The target is the eukaryotic large ribosomal subunit protein eL30.

Target sequence: MTAAKKASKKQQENINSRLALVMKSGKVVLGLRQTLKSLRQGKAKLVILASNTPALRKSTIEYYSMLSKSGVHHYGGNNIELGTACGRHFKICSMAVLDAGDSDIVRETAKA

Starting binder sequence: SEAEKERRLRALFAKLFRDMDRIEAEVAAEFGGPAPDIEEPEEMVAEMDAGDDLAMRELHAEIDEVLQ

Predicted starting complex, target first:
């Protein structure tokens, strides 16, 4: 594994740990519709998009997140990996963090 | 002109939200109630996705007009 690939895998494992913590201690919504609804209501602190999110949906969320002044994190894994990281048995293309709880996921991903 | 672009974008998204709400209600009525929480029927998910994709294509065509 090259140094770049190892660093990328470590970064993804770090974000996965933060996701697990926010799922335990915070509040999230899952899926395109719930993500957009939370942005419309001004409740979303951070939006997370899987790497294989269709470009149309990705751009839609990016434009509206800009209008809502919410951060967007482009998750390094696909929708299966994001679903697994959230402890779910289904694919997750997009999600929004409403309350980070004990996790620093909002603060740390806003830097990127 | 920056404020005008933002106003127009917000109007476009207001339309998208109305379309998505309409699609959700139509699909829920077709399946006899609100969408299931998890593991929704594949036909229900596909129908909502197709409607949402169409609405988003319409949105992006208009966004391109606004941002040019």
């Amino acid at each position: 594994m090259t140094a770049a690939k190892k660093a990328s895998k470590k970064q993804q494992e770090n974000i996965n740990s933060r996701l697990a913590l926010v799922m335990k201690s915070g509040k999230v919504v899952l899926g395109l519709r719930q993500t957009l609804k939370s942005l419309r209501q001004g409740k979303a602190k951070l939006v997370i998009l899987a790497s294989n999110t269709p470009a149309l949906r990705k751009s839609t969320i990016e434009y509206y997140s800009m209008l809502s002044k919410s951060g967007v994190h482009h998750y390094g894994g696909n929708n299966i990996e994001l679903g697994t990281a959230c402890g779910r048995h289904f694919k997750i293309c997009s999600m929004a963090v409403l309350d980070a709880g004990d996790s620093d996921i909002v603060r740390e991903t806003a830097k990127a | 002109s920056e404020a005008e672009k933002e106003r127009r974008l917000r109007a476009l998204f207001a339309k998208l939200f109305r379309d998505m709400d309409r699609i959700e209600a139509e699909v829920a009525a077709e399946f006899g109630g609100p969408a299931p929480d998890i593991e929704e029927p594949e036909e229900m998910v596909a129908e909502m996705d197709a409607g949402d994709d169409l609405a988003m294509r319409e949105l992006h065509a208009e966004i391109d007009e606004v941002l040019q």

All structures and binding effects described here are computed predictions, not measurements.

Does mutating the binder from L to V at position 9 and from D to V at position 52 strengthen its hold on the target? Yes, predicted binding strengthens, and this variant becomes the working design. In helix 2, D52 forms a salt bridge with target R33, whereas V52 packs against both R33 and its neighbour L32. In helix 1, position 9 shifts from target L67 to Y63. Binder E6 now reaches target L67, and binder E40 pairs with target R33. The binder may benefit from adding nonpolar contact while still offering that arginine a charge partner, though neither mutation can be credited alone.

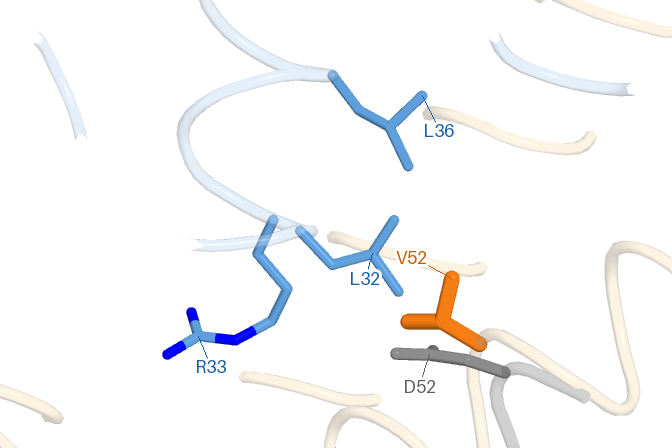
D to V at position 52, with the old side chain in gray, the new one in orange, and target L32, R33 and L36 in blue. Only one of the repeated predictions is pictured each time, with dashes for its possible hydrogen bonds; the description keeps to bonds found in a majority of the models.

Would L to E at position 16 be likely to compromise the binder's hold? Yes, the predicted loss is large. L16, in helix 1, only grazes target T60, and the mutant cannot be placed reliably on the target. The leucine may support the binder's own core, where a charge would be costly, but the contacts do not establish this.

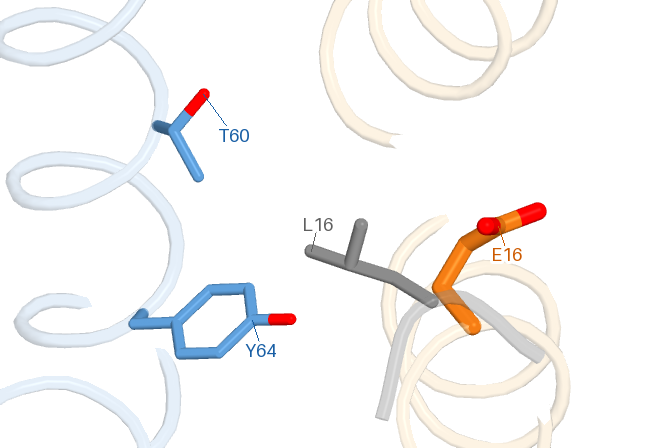
L to E at position 16, shown with target T60 and Y64.

What effect does M to E at position 56 have on binding? A very unfavourable one: predicted binding suffers badly. From helix 2, M56 lies against target L32, L56, R57 and T60. The glutamate gains a salt bridge to target R57 and a hydrogen bond to T60, but loses target L32, as do binder D49 and V52. The new polar bonds probably cannot repay the cost of burying a charge where a flexible, nonpolar side chain fits.

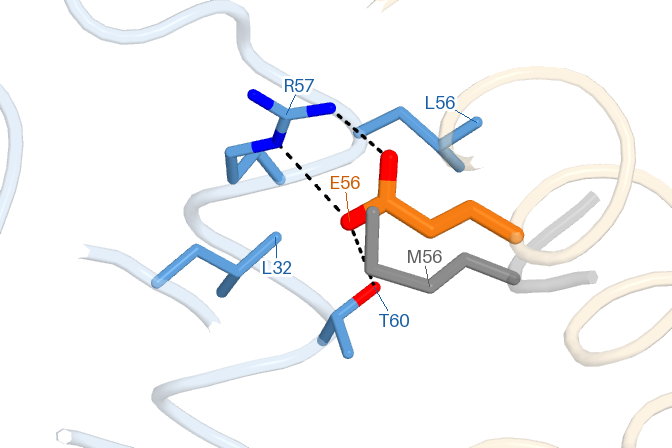
M to E at position 56, among target L32, L56, R57 and T60.

Does F to E at position 17 improve binding? No, modelled binding is far worse. F17, in helix 1, rests against target L36, R40 and Y64. The glutamate loses Y64 and forms a salt bridge with R40, while binder D21 loses its own bridge to that arginine. The mutation seems to give up aromatic packing merely to exchange one charge partner for another.

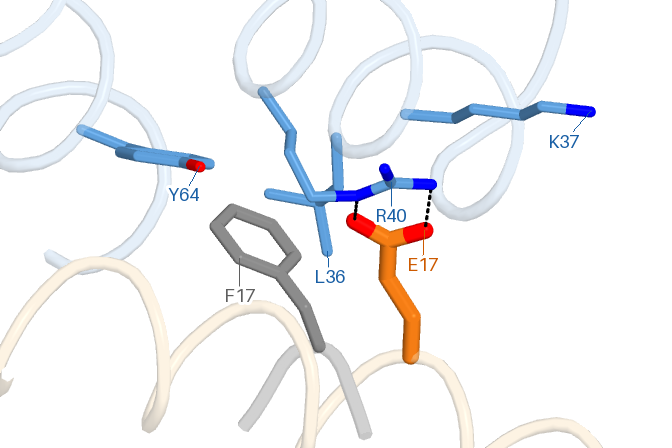
F to E at position 17, with target L36, K37, R40 and Y64.

Is binding preserved with V to Y at position 9 and D to L at position 37? No, it is predicted to fall. Y9 meets target Y63, as the valine does. In the loop, D37 brushes target Q34, while L37 finds no lasting partner. Neither side chain gains a new contact, but that does not reveal which mutation causes the loss.

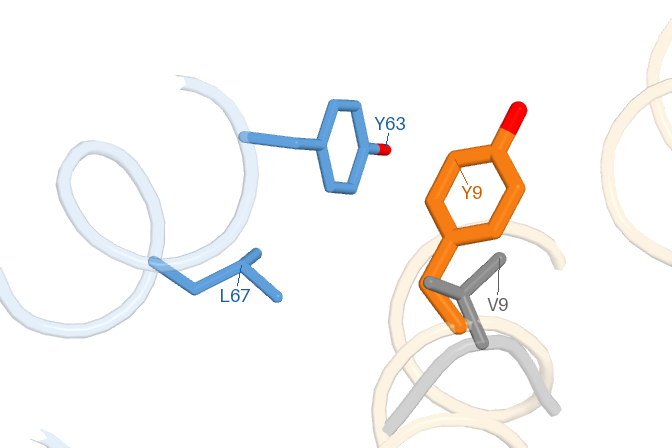
V to Y at position 9, with target Y63 and L67.

Do I to E at position 38 and R to V at position 57 give the target a stronger partner than the working design? Yes, a stronger one is predicted, and both mutations are carried forward. Direct contacts do not explain the gain: before and after, loop position 38 has no stable contact, and position 57 in helix 2 only skims target L56. Both mutations make the binder more negative, which may suit a site rich in arginine and lysine.

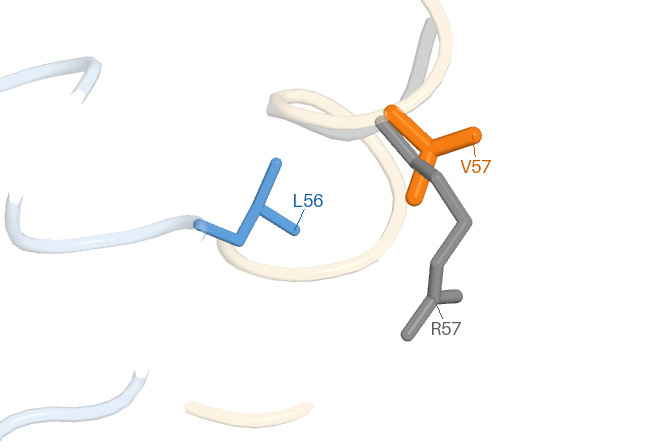
R to V at position 57, beside target L56.

Do M to Y at position 48 and H to S at position 60 strengthen the hold? No, predicted binding stays roughly where it is, and neither is kept. Both lie in helix 2. Y48 adds target L32 to the methionine's contact with R33. H60 packs against target L56 and S59 and hydrogen bonds to T60, whereas the small serine hardly reaches L56. Binder E38 also gains a salt bridge to target R88, while binder D49 loses one to R33. Gains and losses may cancel, or each may matter little.

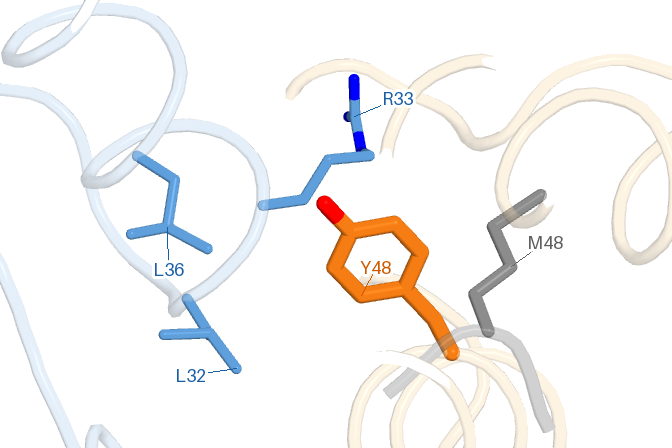
M to Y at position 48, with target L32, R33 and L36.

Would V to Y at position 45 be likely to compromise the hold? Yes, it is expected to loosen. V45, in helix 2, makes only glancing contact with target R33, while the tyrosine packs against it and adds a hydrogen bond. However, that arginine loses its salt bridges to binder E40 and D49 and its contact with V52. The bulky ring appears to displace more than it supplies.

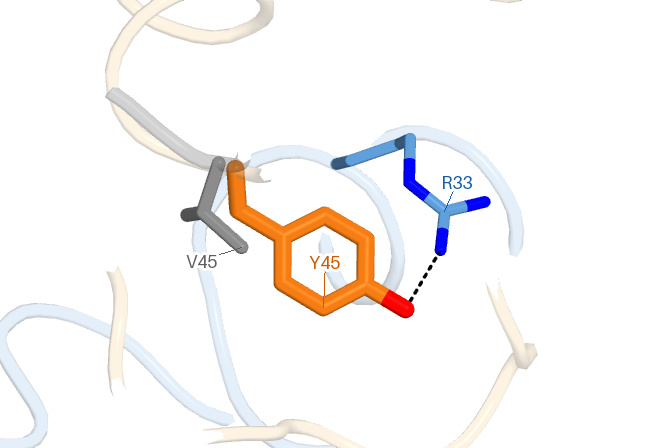
V to Y at position 45, beside target R33.

How do V to I at position 52 and V to L at position 57 affect binding? The predicted effect is about neutral, so both valines stay. I52 retains the packing against target L32 and R33, and binder L57 remains at the fringe of target L56. Binder D49 loses its bridge to R33. Slightly larger aliphatic side chains seem to fit without offering anything more.

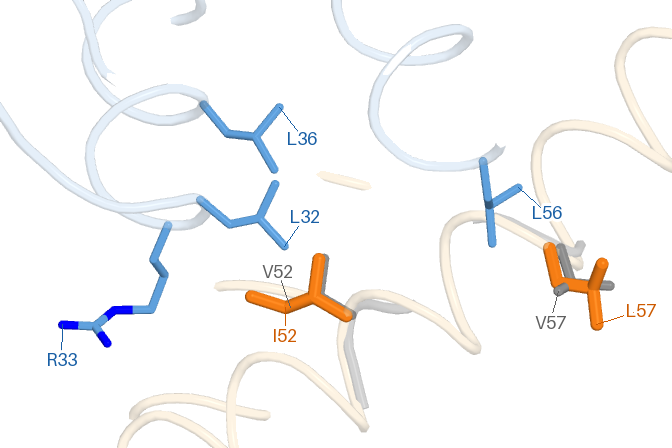
V to I at position 52 and V to L at position 57, with target L32, R33, L36 and L56.

Does D to E at position 49 improve binding? No, it is roughly neutral in the prediction, and D49 stays. This helix 2 position keeps its contact with target L32, while its salt bridge moves from target R33 to R57. Binder V52 loses its packing against L32 and R33. An acid here can apparently serve either arginine.

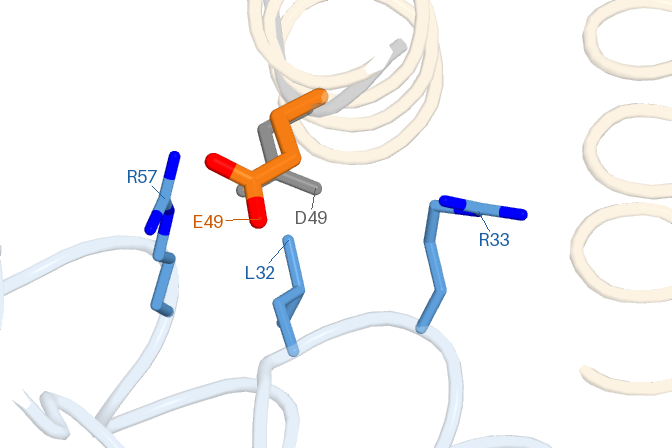
D to E at position 49, with target L32, R33 and R57.

Is binding preserved with E to N at position 39 and M to Y at position 56? No, computed binding drops sharply. In the loop, N39 gives up a faint contact with target F90. Y56 keeps the methionine's partners and adds target L36, but binder D49 and V52 lose target L32, and binder D21 loses its bridge to R40. The rigid ring may be too bulky for this spot, although the loop mutation could contribute.

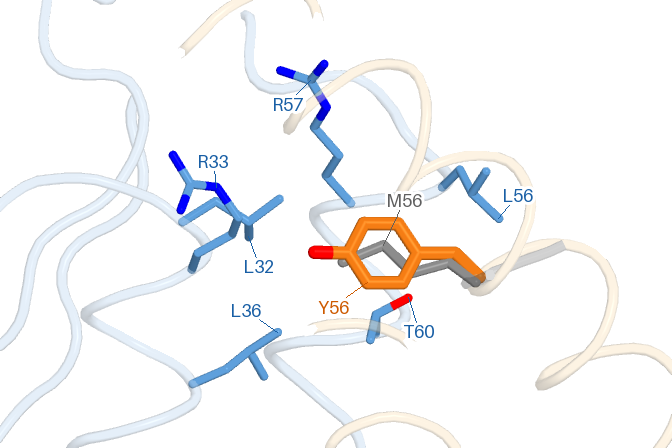
M to Y at position 56, among target L32, R33, L36, L56, R57 and T60.

Do M to E at position 56 and V to L at position 57 make the binder a stronger partner? No, a much weaker one is predicted. E56 again bonds to target R57 and T60, this time losing both target L32 and L56, and binder L57 makes no consistent contact. The glutamate is the likelier cause, since it is damaging alone and the leucine is tolerated in an earlier trial.

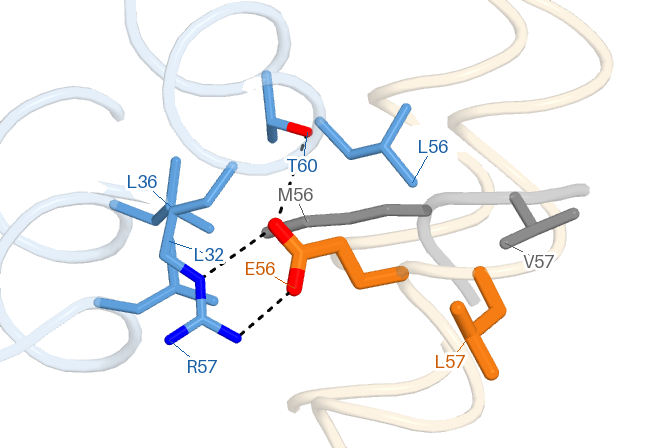
M to E at position 56 and V to L at position 57, with target L32, L36, L56, R57 and T60.

Do F to Y at position 17 and D to K at position 53 strengthen the hold? No, predicted binding becomes far weaker, and no dependable bound arrangement emerges. Tyrosine adds a hydroxyl where F17 nestles against target L36, R40 and Y64. Lysine reverses the charge of D53, in helix 2, which pairs with target R57. A poorly accommodated hydroxyl, charge repulsion or both could be responsible.

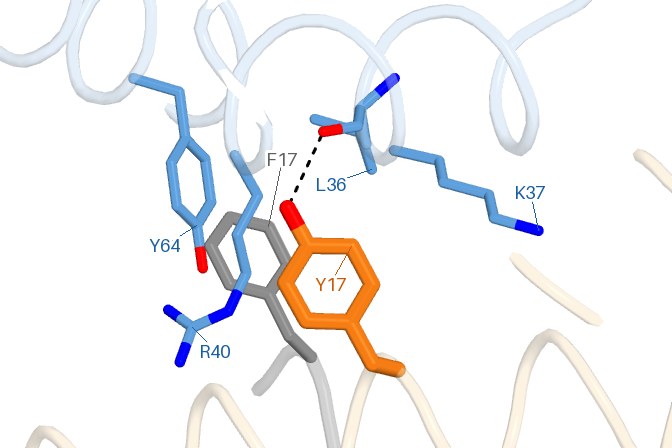
F to Y at position 17, with target L36, K37, R40 and Y64.

Would E to F at position 39 and D to M at position 49 be likely to compromise the hold? Yes, severely, according to the prediction. F39 settles against target F90, which the glutamate scarcely reaches. M49 touches target L32 and R57 but cannot form a salt bridge, and binder V52 loses its packing. Since V52 also loses that packing in the neutral E49 variant, removing two negative charges may be the better explanation.

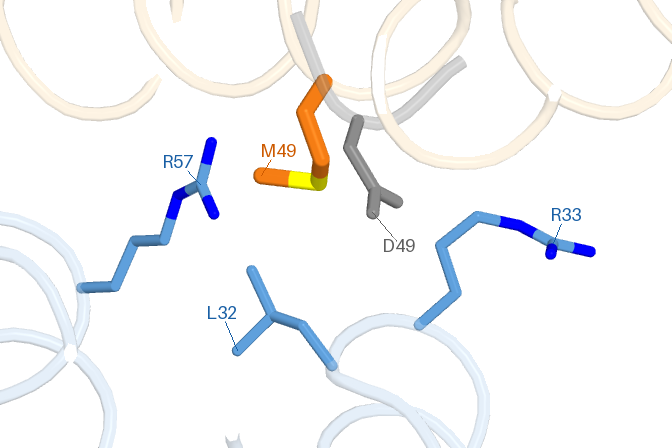
D to M at position 49, with target L32, R33 and R57.

What is the effect of F to I at position 13 and H to M at position 60? It is strongly unfavourable for predicted binding. F13, in helix 1, spans target Y63, Y64 and L67, while isoleucine reaches only Y64. Binder E6 and R10 also let go of target L67. M60 packs against target L56 and T60 without the histidine's hydrogen bond. Losing the aromatic ring probably matters more, as an earlier variant tolerates serine at position 60, but neither mutation is tested alone.

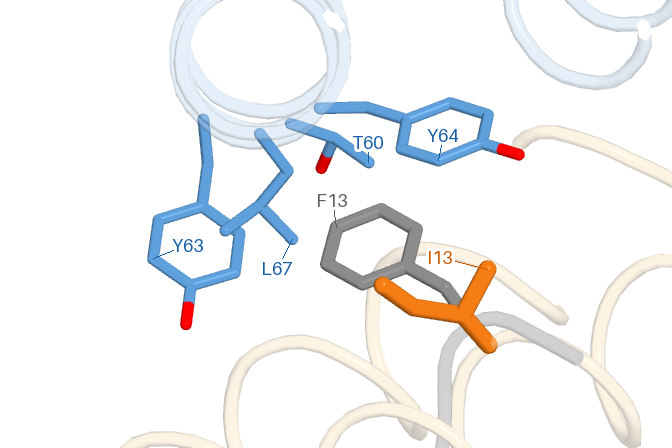
F to I at position 13, with target T60, Y63, Y64 and L67.

Does D to P at position 37 improve binding? Yes, modelled binding improves, and the proline is kept. In the working design, D37 has no persistent target contact, whereas P37 packs against target Q34. Proline restricts the backbone and may steady the loop in a useful shape, something the leucine tried here earlier would not do.

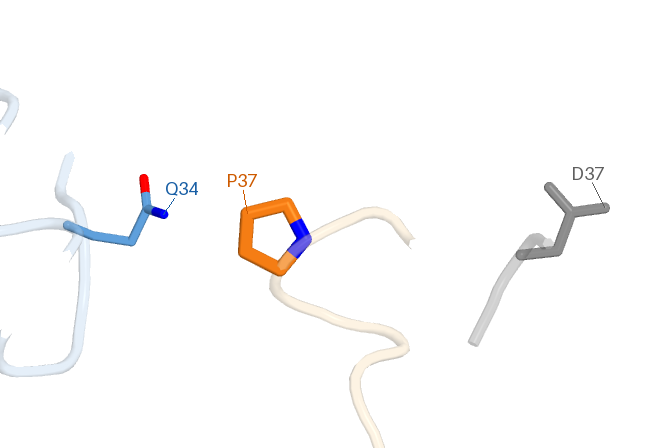
D to P at position 37, beside target Q34, with the old binder superimposed on the new pose.

The best design overall carries L to V at position 9, D to P at position 37, I to E at position 38, D to V at position 52 and R to V at position 57. It is predicted to bind far better than the starting binder, and its interface is modelled with confidence.

Final binder sequence: SEAEKERRVRALFAKLFRDMDRIEAEVAAEFGGPAPPEEEPEEMVAEMDAGVDLAMVELHAEIDEVLQ

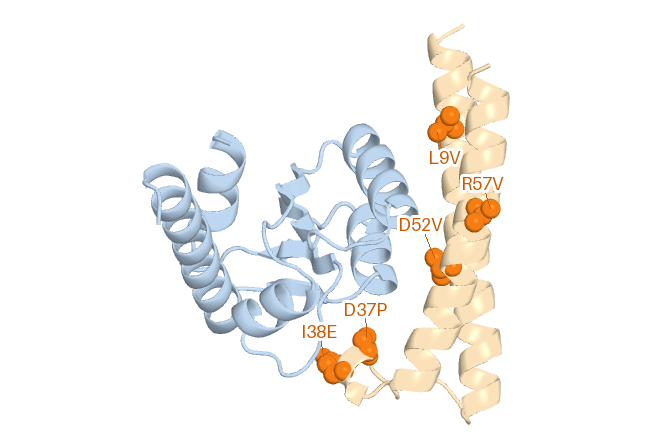
The whole final complex, with the target in pale blue, the binder in pale orange, and side chains that differ from the start as orange spheres.

What does this target want from a binder? The predictions favour a closely fitted nonpolar centre. That means phenylalanine at position 13 against target Y63, Y64 and L67, phenylalanine at position 17 against target L36, R40 and Y64, and a flexible methionine at position 56 among target L32, L56, R57 and T60. Valine or isoleucine suits position 52, and leucine is worth keeping at position 16 despite its slight contact.

Around that centre, the predictions favour acids facing the target's positive charges: binder D21 with target R40, binder E24 with target R33 and K37, binder E40 and D49 with target R33, and binder D53 with target R57. Glutamate serves about equally at position 49, and proline is preferred at loop position 37.

They argue against glutamate at positions 16, 17 and 56 and tyrosine at position 45. With less certainty, because the mutations come in pairs, they also argue against shrinking F13, placing tyrosine at position 17 or 56, and removing the acid at position 49 or 53. A new salt bridge or hydrogen bond is best judged alongside the packing and charge pairs it displaces.